Designing a nanobody against ADP-ribosylation factor-like protein 11

A surface crowded with glutamates poses a chemical problem: carboxylates are well solvated, and a binder that covers them has to make up for the water it displaces. The helical site on ADP-ribosylation factor-like protein 11 considered here was such a surface, with a few small nonpolar residues and some basic ones among the acids.

Target sequence: MGSVNSRGHKAQVVMLGLDCAGKTTILYKLKGNRLVDTLPTVGFNVEPLEAPGHVSLTLWDIGGQTQLRATWKDYLEGIDLLVYVLDSTDEARLPEAVAELEEVLEDPNMAGVPFLVLANKQEAPDALPLLEIRNRLDLERFQDHCWELRACSALTGQGLQEARQSLLHLLRS

Starting nanobody sequence: QVQLVESGGGLVQAGGSLRLSCAASGSDVSTNRSGWYRQAPGKQRELVAAIIKSGRIFYADSVKGRFTLSRDNAKNTVYLQMNSLKPEDTAVYYCNVREGASYWGQGTQVTVSS

This is the structural model for those sequences.
């Protein structure tokens, strides 16, 4: 089945990642909102987005603090696309972030579902290079999924148009 | 009801070893994510080691090569073997099991003296 249905069905896009990765900022930048200070997400934010070609989607921004991660599986039923956000400056928690991503991808509801990894905070001088993040994630293992990895900065907006285009491309897969 | 009983913490000299145990009941460690987190005074709780449902094991970079996560499915127990301990490893260590919700032990203190 295609992951996008323009016949009155909204594509369900779920955004996950550890706390402080910048998910909520990315959400509002993708809507065209100006940068705002955000607090850690305790539950979720849901935003409708309209995309070219009359594609409508619902973006679910789910809280990423340790105690909330057990609930991530509850958002995977009917998912059309996973967006997974990493903090490129947080090398110390990268193993934790990879463990959480792999557990999500093992969920039966994720079978065949495309995913987009956003390496956020690439504007920071101590950000890990995209190639190193790719190697640590070992994404080549996921041959049963369409996936992309993109560098971005929610702070500056750099890379977000490309992230939007990747999101739309993956939804058509 | 999921219950987690931690043991094995204590005071040890730098360079020494400890083995932490987490005996679980009400949850099957062979089919659920489990592992260890730690929290030092004034710091955020951080991942030490986790085994995810597929059986893959992840370690924090700061402990990789020194700590080994394992489980004994017959005893429904998760272990953390900690070798070459450093003062920076001083923390309360928490067992964690994820089965529908996150369950935590009460914590066991590890103190590494110089």
């Amino acid at each position: 089945m295609g992951s996008v249905n323009s016949r009155g069905h909204k594509a369900q896009v779920v955004m996950l990642g550890l706390d402080c990765a910048g998910k909520t900022t990315i959400l509002y930048k993708l809507k065209g909102n100006r940068l705002v200070d955000t607090l850690p997400t305790v539950g979720f934010n849901v935003e409708p987005l309209e995309a070219p070609g009359h594609v409508s989607l619902t973006l679910w921004d789910i809280g990423g603090q340790t105690q909330l991660r057990a609930t991530w599986k509850d958002y995977l039923e009917g998912i059309d696309l996973l967006v997974y956000v990493l903090d490129s400056t947080d090398e110390a928690r990268l193993p934790e972030a990879v463990a959480e991503l792999e557990e999500v991808l093992e969920d039966p509801n994720m079978a065949g579902v495309p995913f987009l990894v956003l390496a956020n905070k690439q504007e920071a001088p101590d950000a890990l290079p995209l190639l190193e993040i790719r190697n640590r994630l070992d994404l080549e293992r996921f041959q049963d999924h369409c996936w992309e990895l993109r560098a971005c900065s929610a702070l500056t907006g750099q890379g977000l148009q490309e992230a939007r285009q990747s999101l739309l491309h993956l939804l058509r897969s | 009801q999921v219950q987690l009983v931690e043991s094995g913490g204590g005071l040890v000299q730098a360079g020494g070893s400890l083995r932490l145990s987490c005996a679980a009941s009400g949850s099957d460690v062979s089919t659920n994510r489990s592992g260890w987190y730690r929290q030092a005074p004034g710091k955020q709780r951080e991942l030490v080691a986790a085994i995810i449902k597929s059986g893959r094991i992840f370690y924090a970079d700061s402990v990789k090569g020194r700590f080994t996560l394992s489980r004994d499915n017959a005893k429904n127990t998760v272990y953390l073997q900690m070798n070459s301990l450093k003062p920076e490893d001083t923390a309360v260590y928490y067992c964690n099991v994820r089965e529908g919700a996150s369950y935590w032990g009460q914590g066991t203190q590890v103190t590494v003296s110089s």

Residues were numbered sequentially along each chain, not by an antibody scheme. Every structure, and every gain, loss or lack of change described here, was computed rather than measured.

In the starting model, the nanobody's Arg33 in CDR1 and Arg98 in CDR3 faced the target's Glu100 and Glu103, while CDR2 lay along the target's Val98, Ala99, Glu102 and Glu106. Each mutant was made from, and compared with, the current lead, which at first was the starting nanobody.

1. R33Q/R98Q was predicted to weaken binding greatly. Each arginine had formed salt bridges with both Glu100 and Glu103 of the target, and Arg98 had also rested against the target's Arg69 and Ala70. The mutant could not be placed reliably. Glutamine can donate hydrogen bonds but is neutral, so the loss of charge pairing was a likely cause.

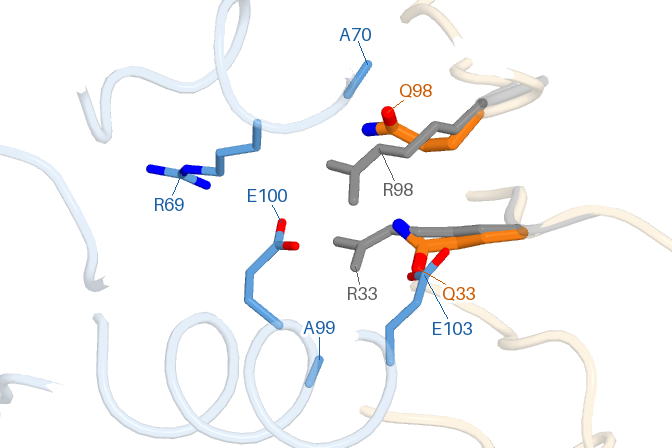
R33Q/R98Q overlaid on the earlier pose near Arg69, Ala70, Glu100 and Glu103, with old side chains gray, new ones orange and target residues blue. Only one of the repeated predictions is pictured each time, with dashes for its possible hydrogen bonds; the description keeps to bonds found in a majority of the models.

2. I52H/R56P was a much poorer predicted binder. In CDR2, Ile52 had lain against the target's Glu102 and Glu106, and Arg56 had formed a salt bridge with Glu102. No dependable pose emerged. Histidine made a nonpolar position polar, while proline removed a charge and restricted the backbone; either could have been responsible.

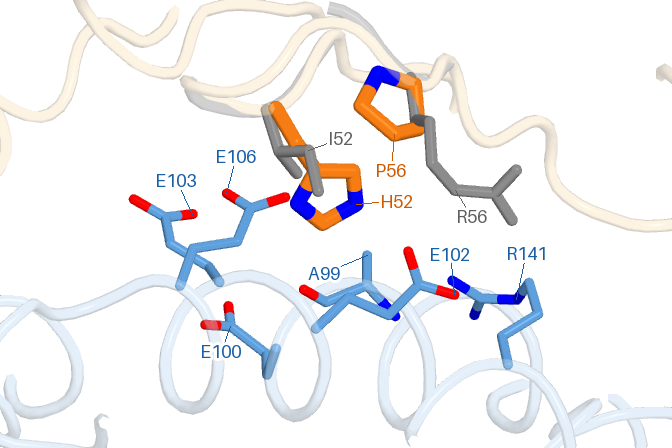
I52H/R56P overlaid on the earlier pose, with target Glu102, Glu103, Glu106 and Arg141.

3. With I52T/R56K, predicted affinity was far lower. These gentler changes at the same positions also left the binding mode uncertain. Lysine kept the positive charge, which suggested that the smaller, polar threonine covered the target's Glu102 and Glu106 poorly, that arginine's reach and shape mattered, or both.

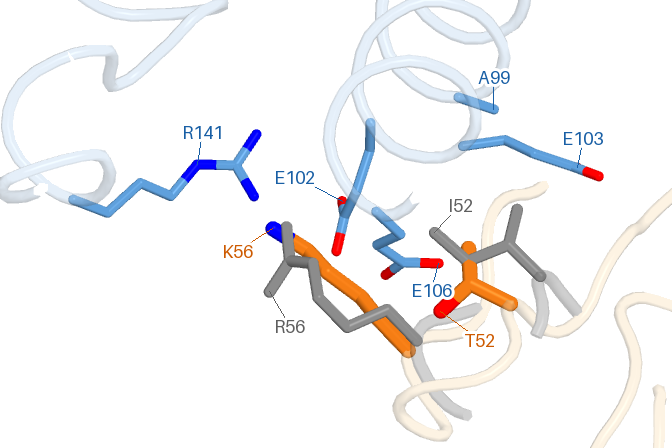
I52T/R56K beside target Glu102, Glu103, Glu106 and Arg141.

4. S54K/R98L was predicted to destabilize the complex severely. Ser54 in CDR2 had donated a hydrogen bond to the target's Glu106, and leucine could not replace the salt bridges of Arg98. The model settled on no convincing arrangement, so adding a lysine near one glutamate apparently did not compensate for these losses.

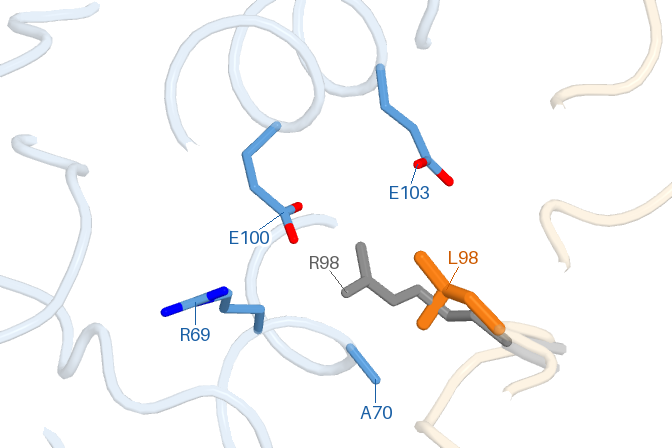
R98L overlaid on the earlier pose, with target Arg69, Ala70, Glu100 and Glu103.

5. I52Y/R98N was expected to reduce affinity sharply. Tyrosine put a bulky ring where isoleucine had met the target's Glu102 and Glu106, and asparagine was short and uncharged compared with the arginine that had reached Glu100 and Glu103. Without a reliable pose, crowding and lost charge both remained possible explanations.

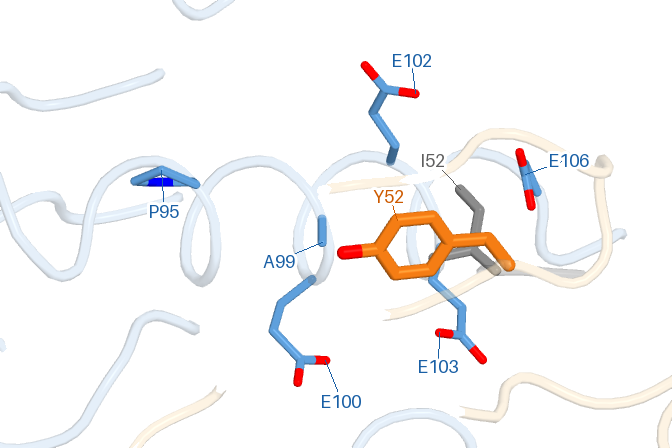
I52Y overlaid on the earlier pose, with target Ala99, Glu102, Glu103 and Glu106.

6. F58L/G100A was predicted to weaken binding substantially. The ring of Phe58 in CDR2 had covered the target's Val98, Ala99 and Glu102, whereas Gly100 in CDR3 had only grazed the target's Ala70 and Lys73. The mutant's placement was unresolved. Leucine may have covered too little of that patch, although losing glycine could also have strained the loop.

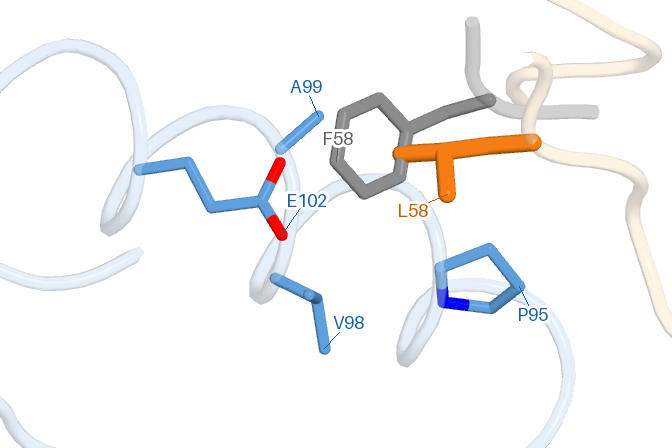
F58L beside target Pro95, Val98, Ala99 and Glu102.

7. T31K/K53A was a better predicted binder. Neither threonine nor lysine at position 31 in CDR1 made a lasting contact. Lys53 in CDR2 had brushed the target's Glu103 and Glu106, and alanine brushed only Glu106. These marginal contacts did not explain the gain. Both mutations were carried forward in the new current lead.

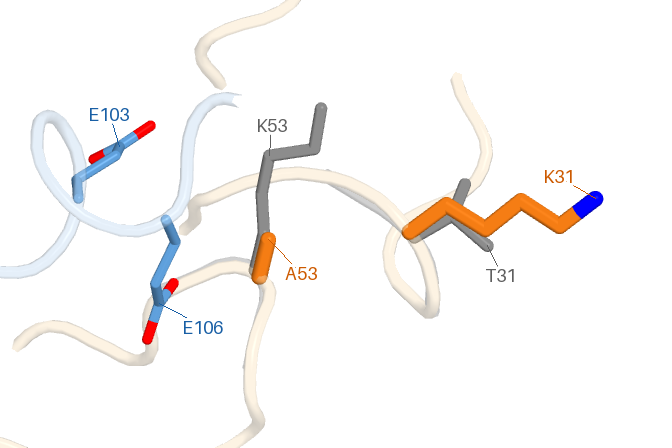
T31K/K53A with target Glu103 and Glu106.

8. For S54E/F58Y, predicted affinity fell steeply. In the current lead, Ser54 hydrogen-bonded to the target's Glu106 through both side chain and backbone, and a glutamate there would probably repel that partner. Tyrosine kept the ring that had covered the target's Val98 and Ala99 but added a hydroxyl. No trustworthy pose was available to separate the two effects.

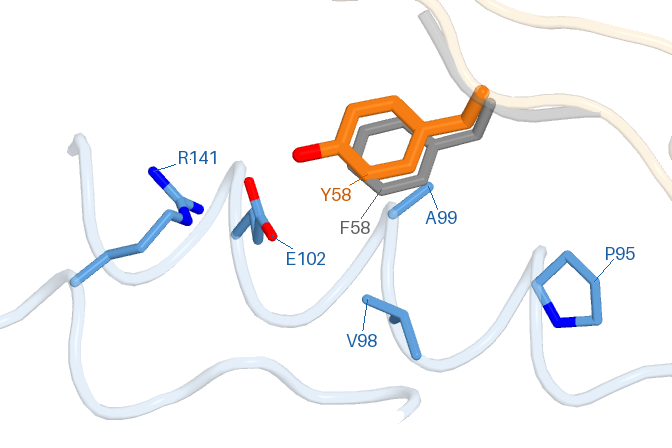
F58Y overlaid on the earlier pose, with target Val98, Ala99, Glu102 and Arg141.

9. A53K/A101G was predicted to destabilize the complex greatly. The nanobody's Ala53 had only skimmed the target's Glu106, and its Ala101 in CDR3 the target's Ala70, yet the mutant had no well-defined pose. Such light contacts offered no explanation. The result was consistent with a preference for alanine at 53, but a more flexible CDR3 could also have been the cause.

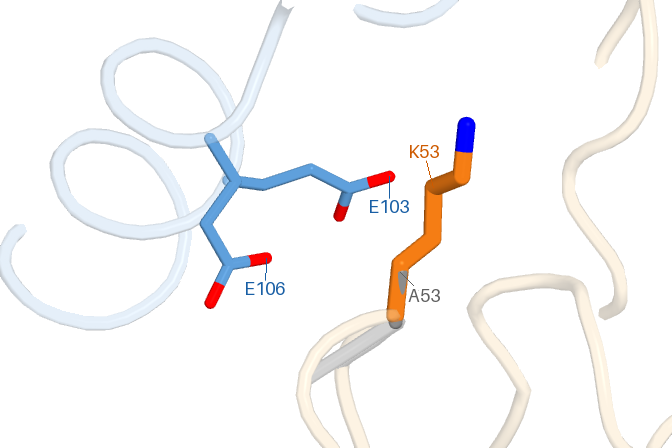
A53K with target Glu103 and Glu106.

10. I52V/G100R was a far poorer predicted binder. In the current lead, Ile52 fitted closely against the target's Glu102, Glu103 and Glu106; valine, one carbon smaller, only grazed Ala99, Glu102 and Glu103. The new Arg100 made just glancing contact with the target's Ala70 and Lys73. Looser packing was a plausible cause, perhaps compounded by bringing two positive charges together.

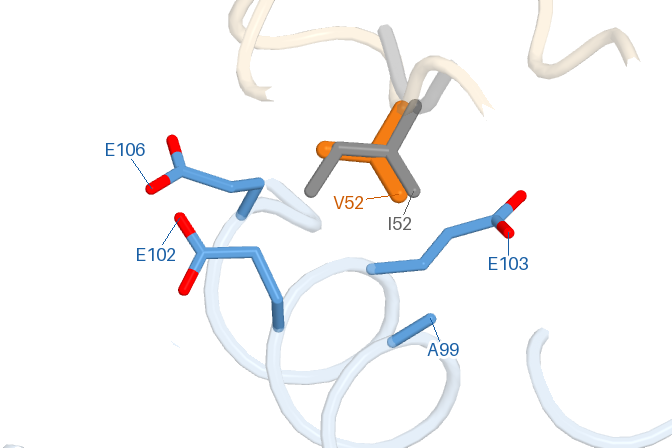
I52V beside target Ala99, Glu102, Glu103 and Glu106.

11. S54D/F58D was expected to reduce affinity heavily. One aspartate replaced the hydrogen-bond donor to the target's Glu106, and the other replaced the ring over Val98, Ala99 and Glu102. The mutant could not be positioned with any certainty. Two more carboxylates facing an acidic helix probably added repulsion to the lost contacts.

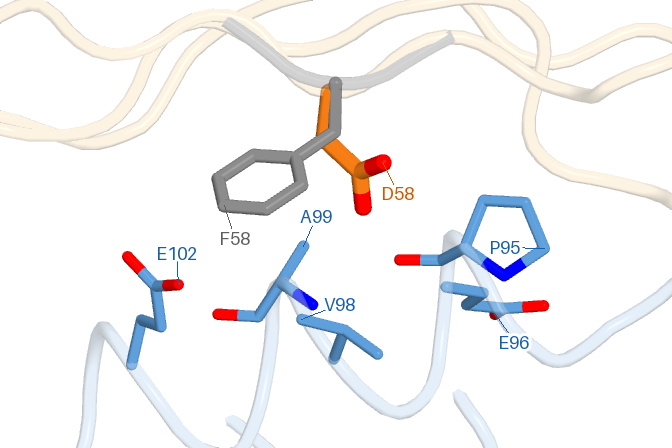
F58D overlaid on the earlier pose, with target Glu96, Val98, Ala99 and Glu102.

12. R33L/F58S was predicted to weaken binding markedly. Leucine could not reproduce the salt bridges from Arg33 to the target's Glu100 and Glu103, and serine was too small to cover Val98 and Ala99 as Phe58 had. No credible pose resulted, presumably because ionic and nonpolar contacts were given up together.

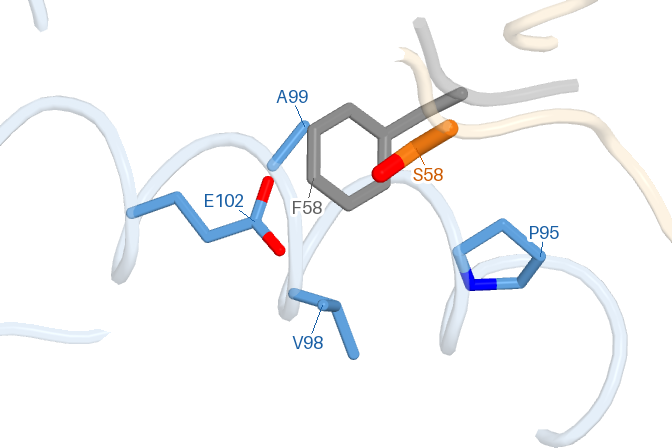
F58S beside target Pro95, Val98, Ala99 and Glu102.

13. With R33G/R98K, predicted affinity was lower. Gly33 lost both salt bridges and kept only a faint contact with the target's Glu103. Lys98 still paired with the target's Glu100 and Glu103 and lay against Ala70, but no longer against Arg69. The remaining positive charge may have been what limited the loss.

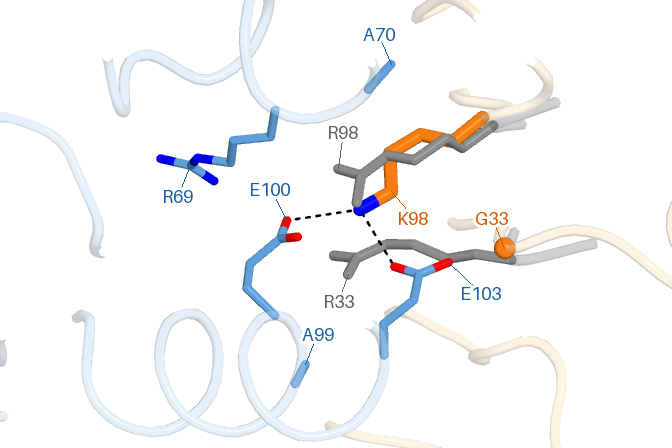
R33G/R98K with target Arg69, Ala70, Glu100 and Glu103.

14. I52L/E99D was predicted to strengthen binding greatly. Leu52 met the same target residues as isoleucine had, Glu102, Glu103 and Glu106, while position 99 in CDR3 made no persistent contact before or after. Arg98 gained close contact with the target's Glu103, and Ser54 lost its backbone hydrogen bond to Glu106. Leucine's branching may have fitted the glutamates' methylene groups better, but neither mutation was tested alone. Both were kept in the new current lead.

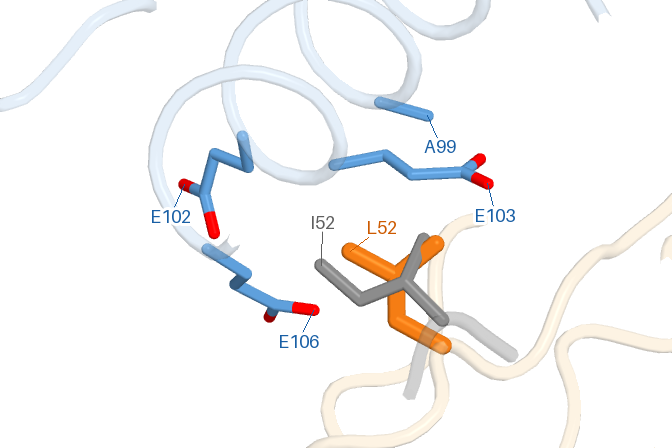
I52L beside target Ala99, Glu102, Glu103 and Glu106.

15. R98K/S102N was a much poorer predicted binder. Lys98 retained the salt bridges to the target's Glu100 and Glu103 but lost arginine's contacts with Arg69 and Ala70. In CDR3, Ser102 had just brushed the target's Ala70, and Asn102 instead hydrogen-bonded to the backbone of the target's Thr66. As with mutant 13, this suggested that arginine's broad guanidinium group supplied packing as well as charge.

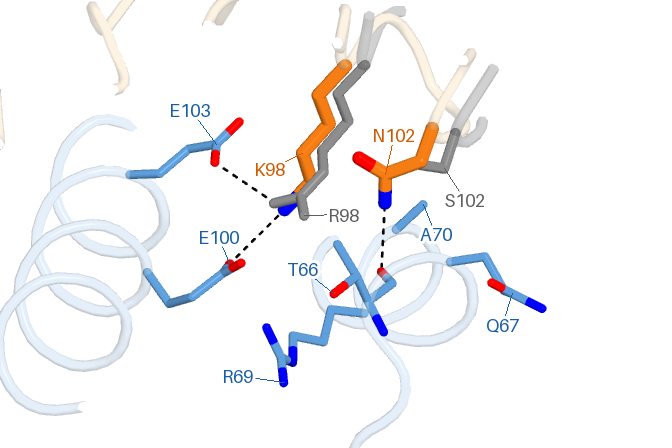
R98K/S102N with target Thr66, Arg69, Ala70, Glu100 and Glu103.

16. Y59F/S102R was predicted to destabilize the complex severely. Tyr59 in CDR2 had made only slight contact with the target's Pro95, as had Ser102 with the target's Ala70. The mutant's pose was indeterminate, and those contacts did not account for it. A long cation near the target's Arg69 may have been unfavorable.

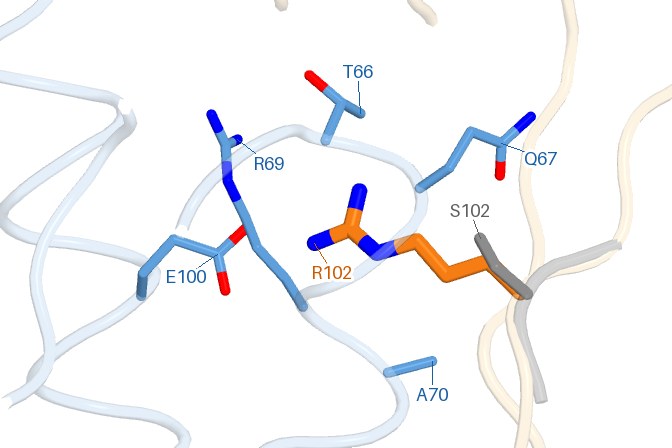
S102R overlaid on the earlier pose, with target Thr66, Arg69 and Ala70.

17. L52R/A101R was expected to reduce affinity drastically. Leu52 had sat against three target glutamates, while the nanobody's Ala101 had scarcely reached the target's Ala70. The two arginines gave no reliable pose. Position 52 may have needed a compact nonpolar shape more than a complementary charge, though the extra bulk at 101 could also have interfered.

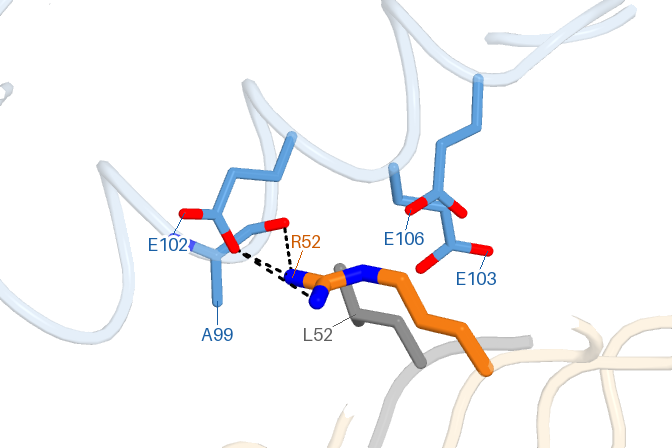
L52R beside target Ala99, Glu102, Glu103 and Glu106.

18. For F58V/Y59F, predicted affinity was far lower. Val58 kept contact with the target's Ala99 but lost Val98 and Glu102, while Phe59 grazed the target's Pro95 just as tyrosine had. Leu52 gained the target's Ala99 and lost Glu106, and Arg98 lost its close packing with Glu103. The smaller side chain at 58 probably let the interface shift.

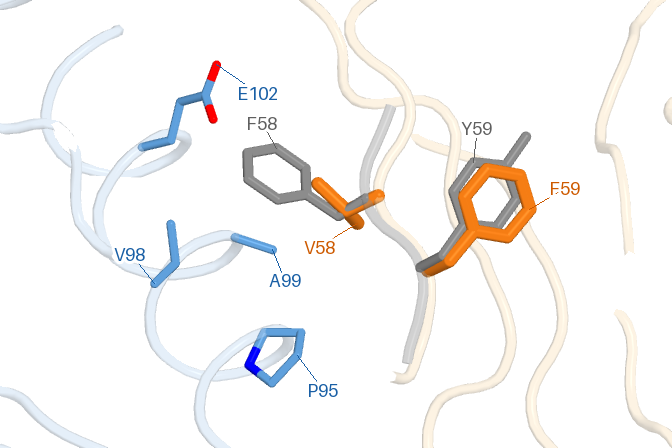
F58V/Y59F with target Pro95, Val98, Ala99 and Glu102.

The best design overall was mutant 14, which carried T31K/I52L/K53A/E99D. It was a far better predicted binder than the starting nanobody, and its interface was modelled with confidence.

Final nanobody sequence: QVQLVESGGGLVQAGGSLRLSCAASGSDVSKNRSGWYRQAPGKQRELVAAILASGRIFYADSVKGRFTLSRDNAKNTVYLQMNSLKPEDTAVYYCNVRDGASYWGQGTQVTVSS

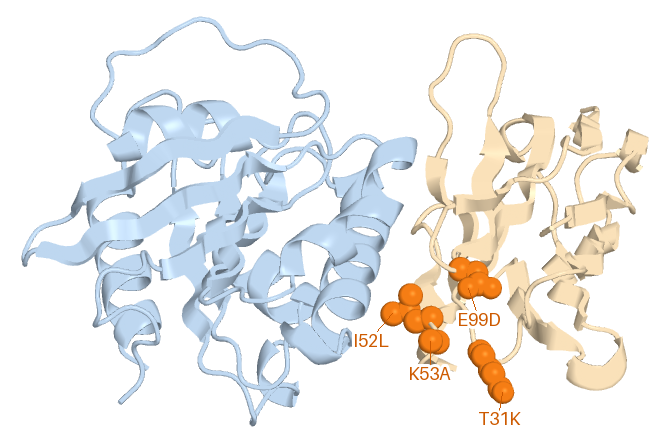
The whole final complex, with the target pale blue, the nanobody pale orange and the side chains that differ from the start shown as orange spheres.

The predictions favored a binder that both paired with this target's glutamates and fitted closely against them. Arginines at nanobody positions 33 and 98 supplied salt bridges to the target's Glu100 and Glu103, with Arg98 also reaching Arg69 and Ala70. In CDR2, the favored set was leucine at 52 against the target's Glu102, Glu103 and Glu106, serine at 54 as a small donor to Glu106, arginine at 56 for Glu102, and phenylalanine at 58 over Val98 and Ala99. The framework added contacts that were never varied: Tyr37 and Trp104 with the target's Thr66, Leu47 with its Glu96, and Asp61 with its Arg136.

Because mutations came in pairs, the preference at any one position remained an inference. Taken together, the predictions argued against neutralizing or shortening the interface arginines, placing acids at 54 or 58, replacing the phenylalanine at 58, or putting a smaller, polar or aromatic residue at 52. They also gave no support to adding positive charge indiscriminately: the favored cations were those placed to reach a specific target carboxylate.